Our target is the ascorbate-specific PTS system EIIA component from Mycoplasmoidales, or possibly one domain of it: MEKDLIKISEQKLNWIDALKEGVQLLENKKYCQMTYADSIIDATNKYGPYYVIAPLLALAHALPQENVSKVGLSLVVYKNIVNFSDKTEHQVKLLFTLCTTRPNDHIDMLQKFVTVFNENKNLTSQIINATTVDEIHQLLKEI

Our starting nanobody, numbered sequentially along its chain, is: EVQLVESGGGLVQAGGSLRLSCVASGITVRDTPLAWYRQPPGNERDWVATILFSLIFYADSVKGRFTVSRDNAKNTLYLQMNSLEPEDTATYYCWDTDNHIWGQGTLVTVSS

Predicted structure:
């Protein structure tokens, strides 16, 4: 995972602004356009925050559109909890954002993601407690 | 074309068990993030469980009672529901998170 796609944020953001921040990292490196954030927001409004997949951990994504140029993954680590709903199970501190060009293009990246988190059950807490992007980058080198 | 077809719903007494099936076409259940949702009568759809490769997550209300599994050879996702309560009464849907495709739903009624 590229270091430029990792950010530590001390801002207190709602879920819409958090999703935009995650997509902004990808747009800055030309992985997608900011309209990809609108795709995720629309899906969240229709289906709920289906991408909150473990305590404090989200893998935000939506149907690919013409607004994604290549498969990419960003991470924003929030020092302040982001609430994706009124439920405590939708609290997030690790916001990964995945963009794909086609529904099947992300399978290899998702498999790497699942493998890394299964092999280190403490990985979420290690990333939350990290103080530098370099430290987080090293923890995620397998991705 | 992606299609999801749920089956296995019916009437069951409280404390009983039921297994729901979701047969997929146009995708492979092995490689596709899938979820179970339920819609109680007169209410919004509630998330029940998600399967993402080897990871399975459950809503707090169903943990320990419901189990998700799949049969890759039959391209089918299952929801095993045990210790059913009247509050579990709902139409159950499987959902393809990548393609945003719903099945038609299967009705589960739990009588007291």
């Amino acid at each position: 995972m590229e270091k430029d796609l990792i950010k530590i944020s001390e801002q207190k953001l709602n879920w819409i602004d958090a999703l935009k921040e995650g997509v902004q990292l990808l747009e800055n490196k030309k992985y997608c356009q900011m309209t990809y954030a609108d795709s995720i927001i629309d899906a969240t409004n229709k289906y709920g925050p289906y991408y909150v997949i473990a305590p404090l951990l989200a893998l935000a994504h939506a149907l690919p559109q013409e607004n994604v140029s290549k498969v990419g993954l960003s991470l924003v680590v929030y020092k302040n909890i982001v609430n994706f709903s009124d439920k405590t199970e939708h609290q997030v501190k690790l916001l990964f954002t995945l963009c794909t060009t086609r529904p099947n293009d992300h399978i290899d990246m998702l498999q790497k993601f699942v493998t890394v988190f299964n092999e280190n059950k403490n990985l979420t807490s290690q990333i939350i407690n990290a103080t530098t992007v370099d430290e987080i980058h090293q923890l995620l080198k397998e991705i | 074309e992606v299609q999801l077809v749920e089956s296995g719903g019916g009437l069951v007494q409280a404390g009983g068990s039921l297994r729901l099936s979701c047969v997929a076409s146009g995708i492979t259940v092995r490689d596709t993030p899938l979820a179970w949702y339920r819609q109680p009568p007169g209410n919004e759809r509630d998330w029940v469980a998600t399967i993402l490769f080897s990871l399975i997550f459950y809503a707090d209300s169903v943990k320990g009672r419901f189990t998700v599994s799949r049969d890759n050879a039959k391209n089918t996702l299952y929801l095993q529901m045990n210790s059913l309560e009247p509050e579990d009464t709902a139409t159950y849907y499987c959902w393809d998170t990548d393609n945003h495709i719903w099945g038609q739903g299967t009705l589960v009624t739990v009588s007291s």

All the structures and binding effects that follow were predicted by computer, and none was measured in a laboratory.

## Mutant 1: F57L+H100V

After F57L+H100V, the binder was predicted to lose affinity relative to the working design, at this point the starting nanobody. Binder F57, in CDR2, had rested on target I53 and A54, while H100, in CDR3, had lain against target Y47 and L63. Both rings became aliphatic side chains, and no reliable complex emerged. Losing a flat surface may have hurt at either site, and we kept neither mutation.

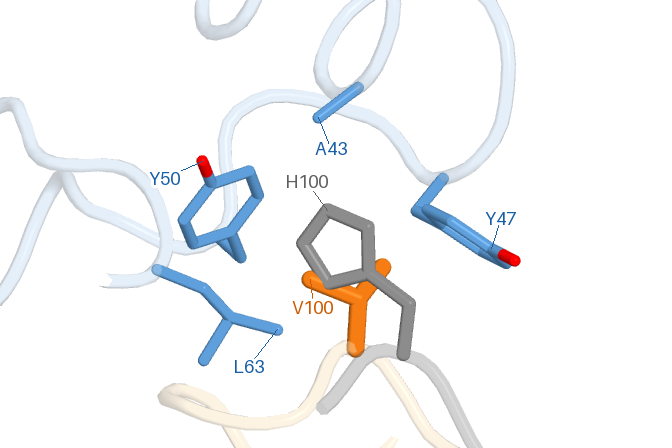
H100V beside target A43, Y47, Y50 and L63, with the old side chain gray, the new one orange and the target's residues blue. Throughout, dashed lines are the polar contacts of just the one model drawn; the text counts only contacts that most of the models share.

## Mutant 2: L55N+H100M

Per the model, L55N+H100M probably lowered affinity. Binder L55, in CDR2, had leaned on V114 and N118 of a target helix. Asparagine made that position polar, while methionine replaced the ring at 100 with a flexible chain. Either could have spoiled the fit, but the mutant's placement was too uncertain to say.

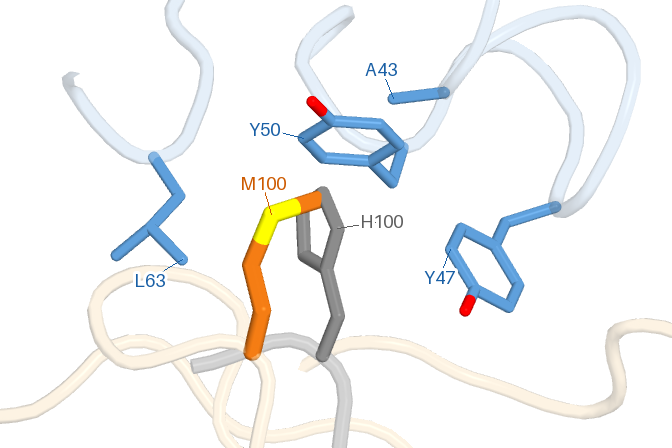
H100M near target A43, Y47, Y50 and L63.

## Mutant 3: L52S+H100N

With L52S+H100N, the modelled binder likely bound more loosely. Binder L52, also in CDR2, had made a hydrophobic contact with target V114. Both replacements were small and polar, so they may have left nonpolar target surface uncovered, though there was no trustworthy structure to confirm it.

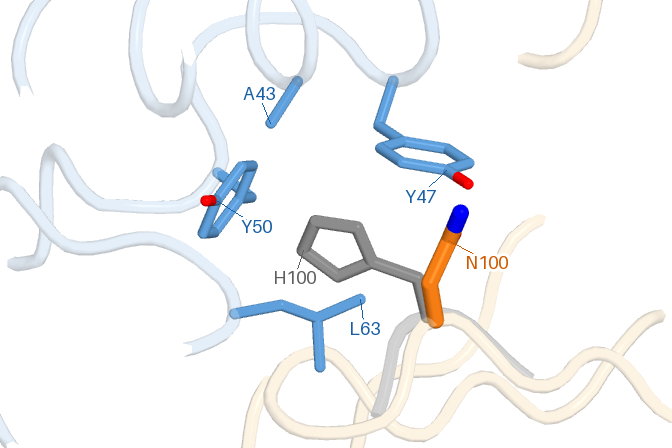
H100N, superimposed on the earlier design's pose, with target A43, Y47, Y50 and L63.

## Mutant 4: S54L

Owing to S54L, the predicted complex weakened. Here we have a single mutation to reason from. Binder S54, in CDR2, had hydrogen-bonded to target N118. Leucine has no hydroxyl and needs more room, and the mutant could not be placed reliably. I would infer that this spot suits a small polar side chain.

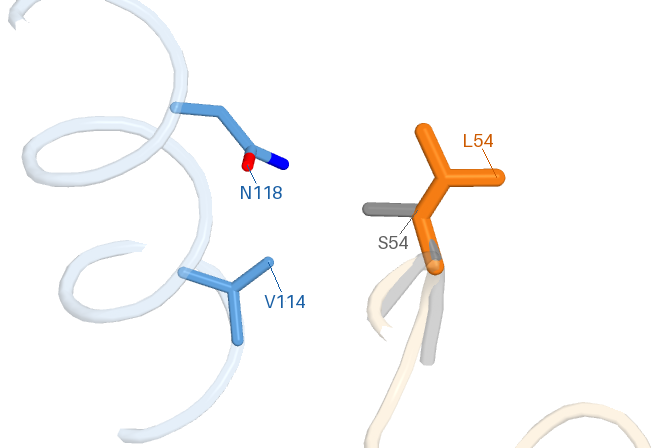
S54L, overlaid on the earlier design's pose, beside target V114 and N118.

## Mutant 5: D31E+F53R

After D31E+F53R, the binder showed a computed loss in affinity relative to the working design. Binder D31, in CDR1, had only grazed target I107, whereas F53, in CDR2, had spread over I107, L110, Q111 and V114. A long, positively charged side chain may have sat poorly on that mostly hydrophobic helix face. With no dependable structure and two mutations together, that remained a guess.

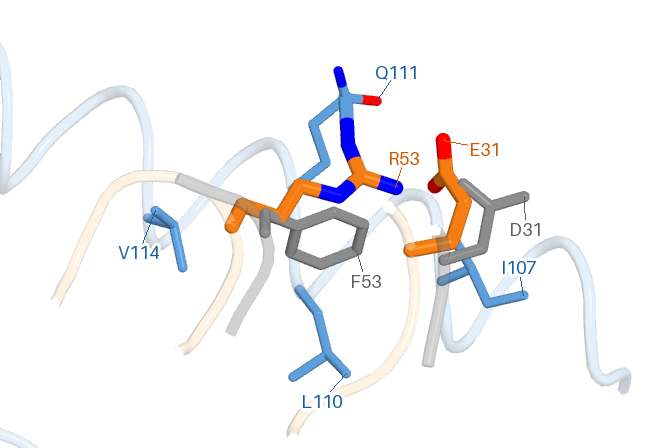
F53R and D31E with target I107, L110, Q111 and V114.

## Mutant 6: F53L+S54V

Per the model, F53L+S54V probably reduced affinity, and again the binding position was unresolved. Leucine kept binder position 53 hydrophobic, but valine removed the hydroxyl that had bonded to target N118. Given what S54L did alone, the mutation at 54 could have been enough to explain this.

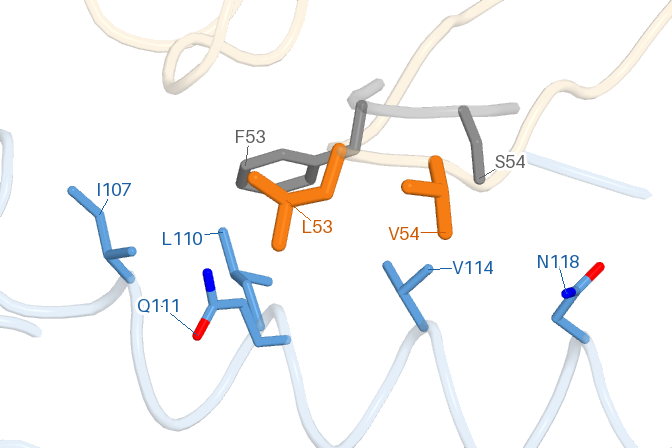
F53L and S54V facing target I107, L110, Q111, V114 and N118.

## Mutant 7: H100W

After H100W, the binder was expected to bind more loosely. Tryptophan kept an aromatic ring where histidine had met target Y47 and L63, yet no convincing complex formed in the model. So aromatic character alone was insufficient, perhaps because the fused double ring was the wrong size or shape.

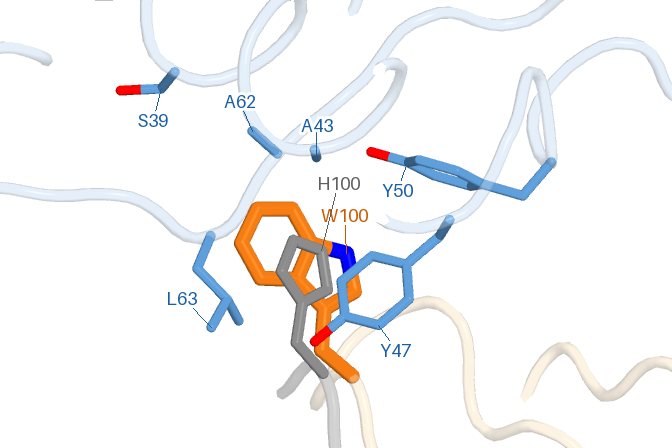
H100W among target S39, A43, Y47, Y50, A62 and L63.

## Mutant 8: L52R+H100L

Owing to L52R+H100L, the modelled complex weakened. Arginine put a charge where binder L52 had touched target V114, and leucine took away the ring beside target Y47 and L63. Both were plausible costs, but without a settled structure neither could be singled out. We still had the starting nanobody as our working design.

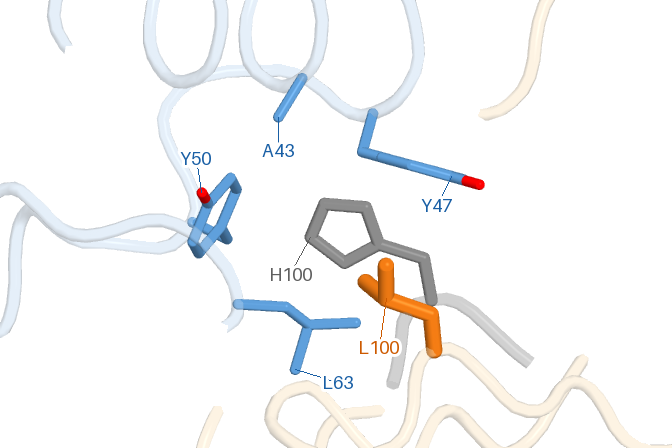
H100L next to target A43, Y47, Y50 and L63.

## Mutant 9: P33Q

After P33Q, the binder showed a large predicted gain in affinity over the working design. Binder P33, in CDR1, had merely brushed target L110. Glutamine hydrogen-bonded to the backbone of target Y50, in a loop, something proline has no donor to do.

Now look at the rest of the interface. Binder framework residue D46 gained a salt bridge to target K87, and binder L55 and F57 picked up target I53 and V52, respectively. Binder D98 lost its hydrogen bond to target H106. The new anchor apparently helped seat the nanobody against the target's loops, and we carried P33Q forward.

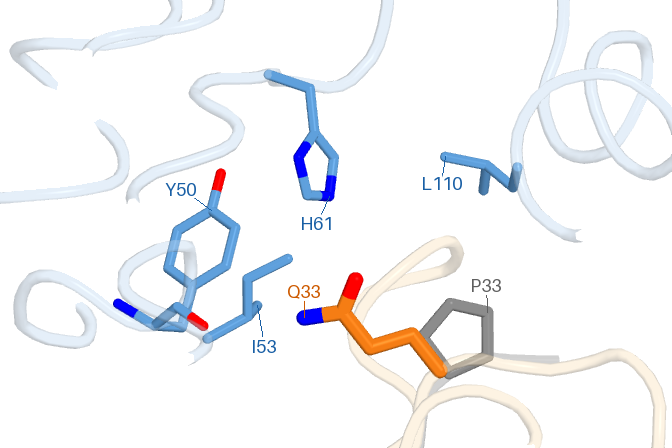
P33Q with target Y50, I53, H61 and L110.

## Mutant 10: F57Y+H100Y

Per the model, F57Y+H100Y probably boosted affinity. Binder Y57 kept phenylalanine's contacts with target V52, I53, A54, P55 and E89, and added a hydrogen bond to the E89 backbone. Binder Y100 likewise stayed against target Y47 and L63 and added one to the L63 backbone. Each tyrosine preserved ring packing while offering a hydroxyl to the target's loops. We can't divide the credit, and both joined the working design.

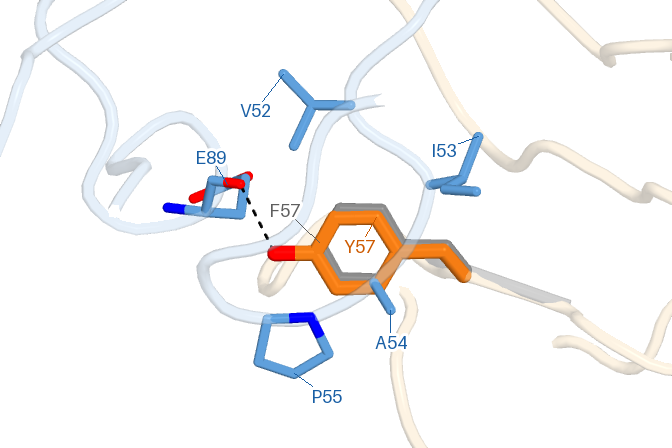
F57Y against target V52, I53, A54, P55 and E89.

## Mutant 11: Q33N+A59S

With Q33N+A59S, the modelled binder likely bound much more loosely, and its position on the target became uncertain. Binder A59, in CDR2, had scarcely met target E89, while Q33 had supplied the bond to the target Y50 backbone. Asparagine carries the same amide on a chain one carbon shorter, so I suspect it fell short, although A59S may have contributed. We kept neither.

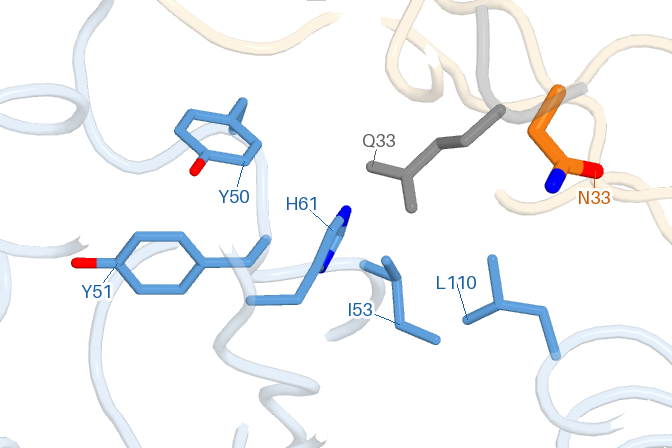
Q33N near target Y50, Y51, I53, H61 and L110.

## Mutant 12: T97A+N99R

Owing to T97A+N99R, the predicted complex strengthened. Both mutations were in CDR3. Binder T97 had pressed against target Y50, whereas alanine only skimmed Y50 and H61. Binder position 99 stayed peripheral, trading faint contact with target L63 and P103 for faint contact with L63 and N104.

Those contacts hardly explain a gain. Binder Y100 did newly reach target A43, so the loop may have settled more favorably. Both mutations were carried forward.

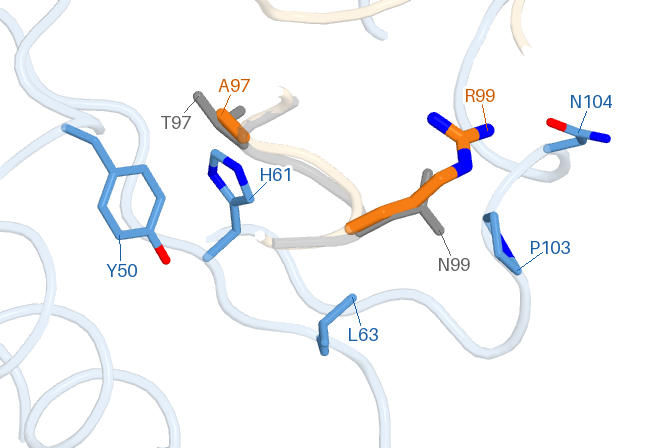
N99R and T97A with target Y50, H61, L63, P103 and N104.

## Mutant 13: Y57R+D98H

After Y57R+D98H, the binder was predicted to lose affinity relative to the working design. Binder R57 hydrogen-bonded to the backbones of target A54 and E89, but gave up tyrosine's packing on V52 and P55. Binder H98, in CDR3, brushed more of the target than aspartate had, without any firm contact.

Elsewhere, binder Q33 bonded to target H61, and binder R99 and Y100 gained packing on target P103 and A62, respectively, but the salt bridge from binder D46 to target K87 disappeared. The additions apparently did not repay the lost ring and ion pair, and we set this mutant aside.

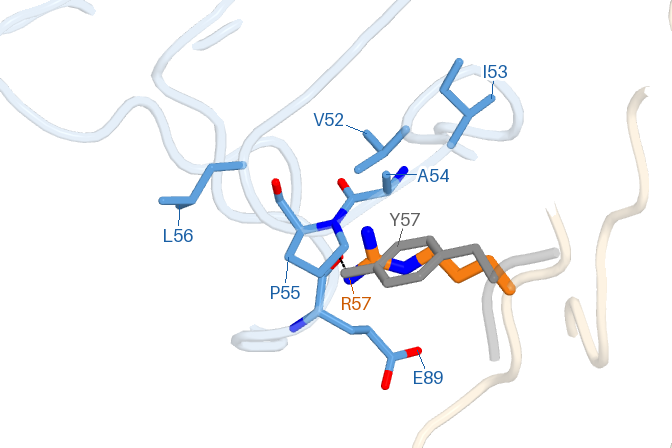
Y57R alongside target V52, I53, A54, P55, L56 and E89.

## Mutant 14: S54I+Y100N

Per the model, S54I+Y100N probably lowered affinity sharply, leaving no credible binding arrangement. Isoleucine removed the hydroxyl that bonded to target N118. Asparagine replaced a tyrosine that by then lay against target A43, Y47, Y50 and L63 and hydrogen-bonded to Y50 and the L63 backbone. Disturbing both sites together may explain the size of the loss.

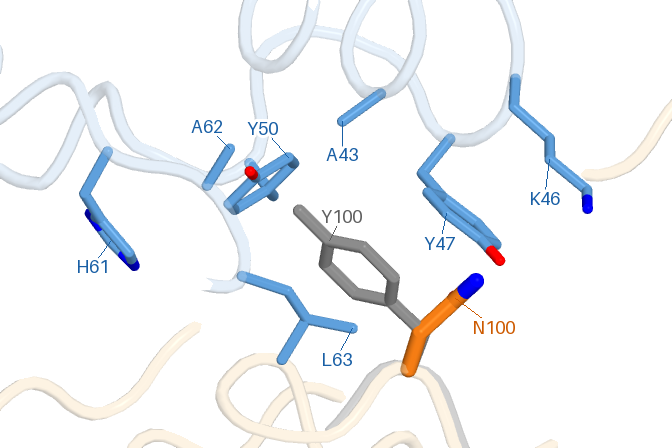
Y100N, placed on the earlier design's pose, with target A43, K46, Y47, Y50, H61, A62 and L63.

## Mutant 15: F53D

After F53D, the binder was expected to bind about as before. In the working design, binder F53 covered target L110, Q111 and V114, while aspartate retained only V114. You might have expected a penalty, and the contacts don't explain its absence. Perhaps the anchors elsewhere made this ring dispensable. With nothing gained, F53 stayed.

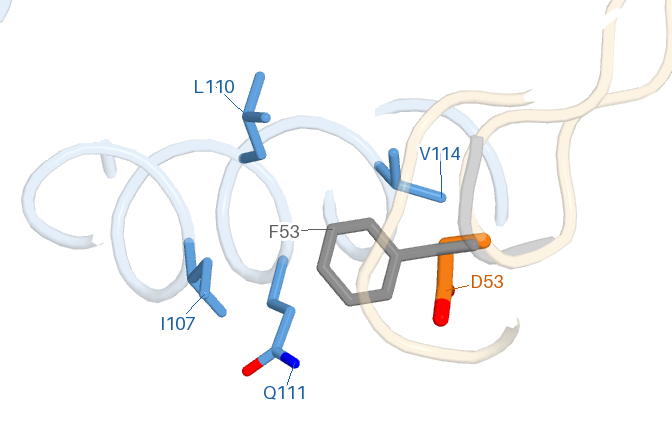
F53D opposite target I107, L110, Q111 and V114.

## Mutant 16: D31N+Y100H

With D31N+Y100H, the modelled complex stayed about as strong as before. Binder N31 rested on target I107 just as aspartate had. Binder H100 held on to target Y47 and L63, but lost tyrosine's hydrogen bonds and its contacts with A43 and Y50. Unless D31N masked a cost, a modest ring between Y47 and L63 seems to have been sufficient. The working design was unchanged.

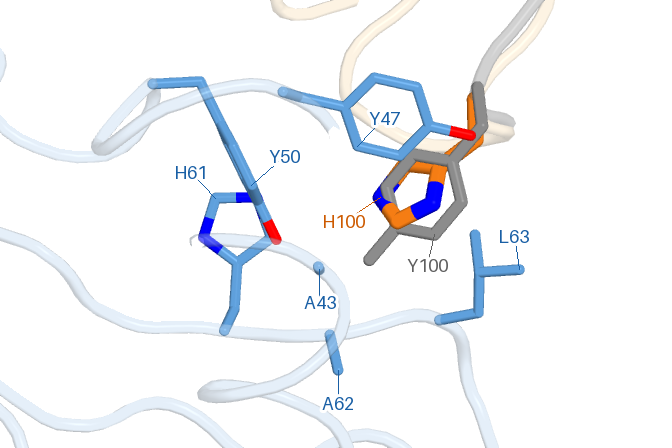
Y100H amid target A43, Y47, Y50, H61, A62 and L63.

## Mutant 17: L52K+Y57K

After L52K+Y57K, the binder showed a large computed loss in affinity relative to the working design. Lysines replaced the leucine on target V114 and the tyrosine spanning target V52 through P55 and E89. No reliable structure resulted. Flexible, charged chains probably suited these largely nonpolar surfaces poorly, even with the acidic E89 nearby.

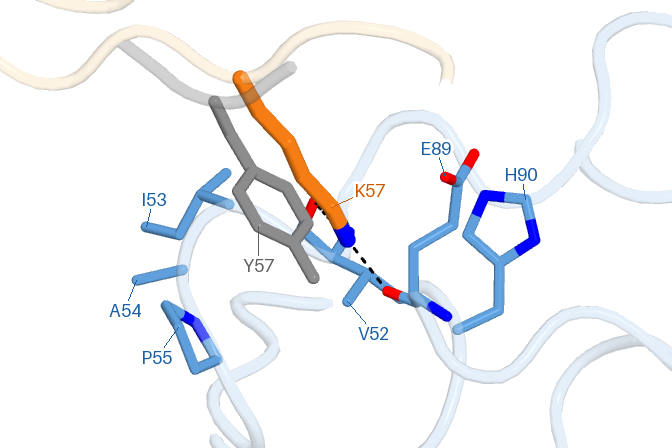
Y57K by target V52, I53, A54, P55, E89 and H90.

## Mutant 18: T50L+Y57H

Per the model, T50L+Y57H probably decreased affinity. In CDR2, binder T50 had lightly touched target Y50 and I53, and leucine made firmer contact with I53. Binder Q33 also gained a bond to target H61. However, binder H57 lost target P55 and the hydrogen bond to the E89 backbone. The shorter ring may have been the cost, though T50L was never tested alone. Neither was kept.

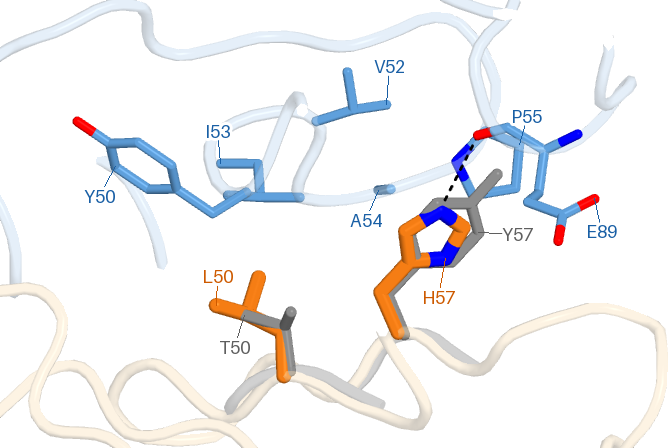
Y57H and T50L with target Y50, V52, I53, A54, P55 and E89.

## What this target wants from a binder

The best design was mutant 12, carrying P33Q+F57Y+T97A+N99R+H100Y. It had a confidently modelled interface and was predicted to bind far better than the starting nanobody.

Its sequence is: EVQLVESGGGLVQAGGSLRLSCVASGITVRDTQLAWYRQPPGNERDWVATILFSLIYYADSVKGRFTVSRDNAKNTLYLQMNSLEPEDTATYYCWDADRYIWGQGTLVTVSS

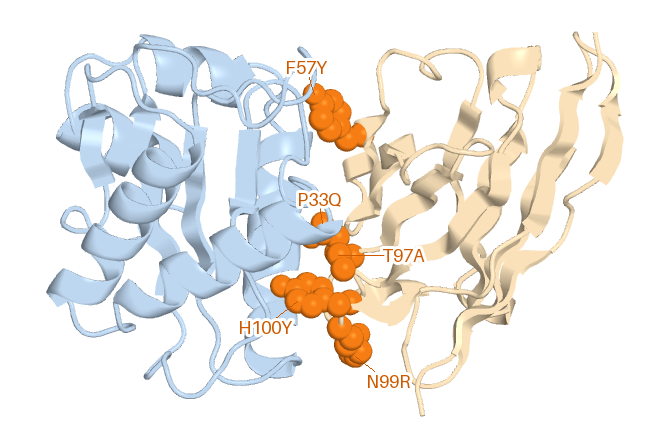
The whole final complex, with the target pale blue, the binder pale orange and the side chains that differ from the start as orange spheres.

So what should you take away? The predictions favor a binder that combines ring packing with hydrogen bonds to the backbone of the target's loops. Glutamine at binder position 33, reaching target Y50, gave the clearest benefit. At 57 they favor tyrosine, covering target V52 through P55 and bonding to E89. At 100 they favor a single aromatic ring, tyrosine or histidine, against target Y47 and L63, with binder A97 and R99 retained as a pair.

On the helix side, the predictions favor small, polar S54 facing target N118, with hydrophobic L52 and L55 over target V114, although those leucines were only changed alongside other mutations. Position 53 tolerated aspartate once the other anchors were present. Binder Y37, W95 and W102 around target Y47, the D46 salt bridge to target K87, and D60 beside target T88 and E89 also formed part of the final interface, but were never mutated.

The predictions argue against leucine at binder position 54 and tryptophan at 100. Less directly, since the evidence came from paired mutations, they discourage other hydrophobic residues at 54, a shorter amide at 33, positive charge at 52 or 57, and giving up the ring at 57 or 100.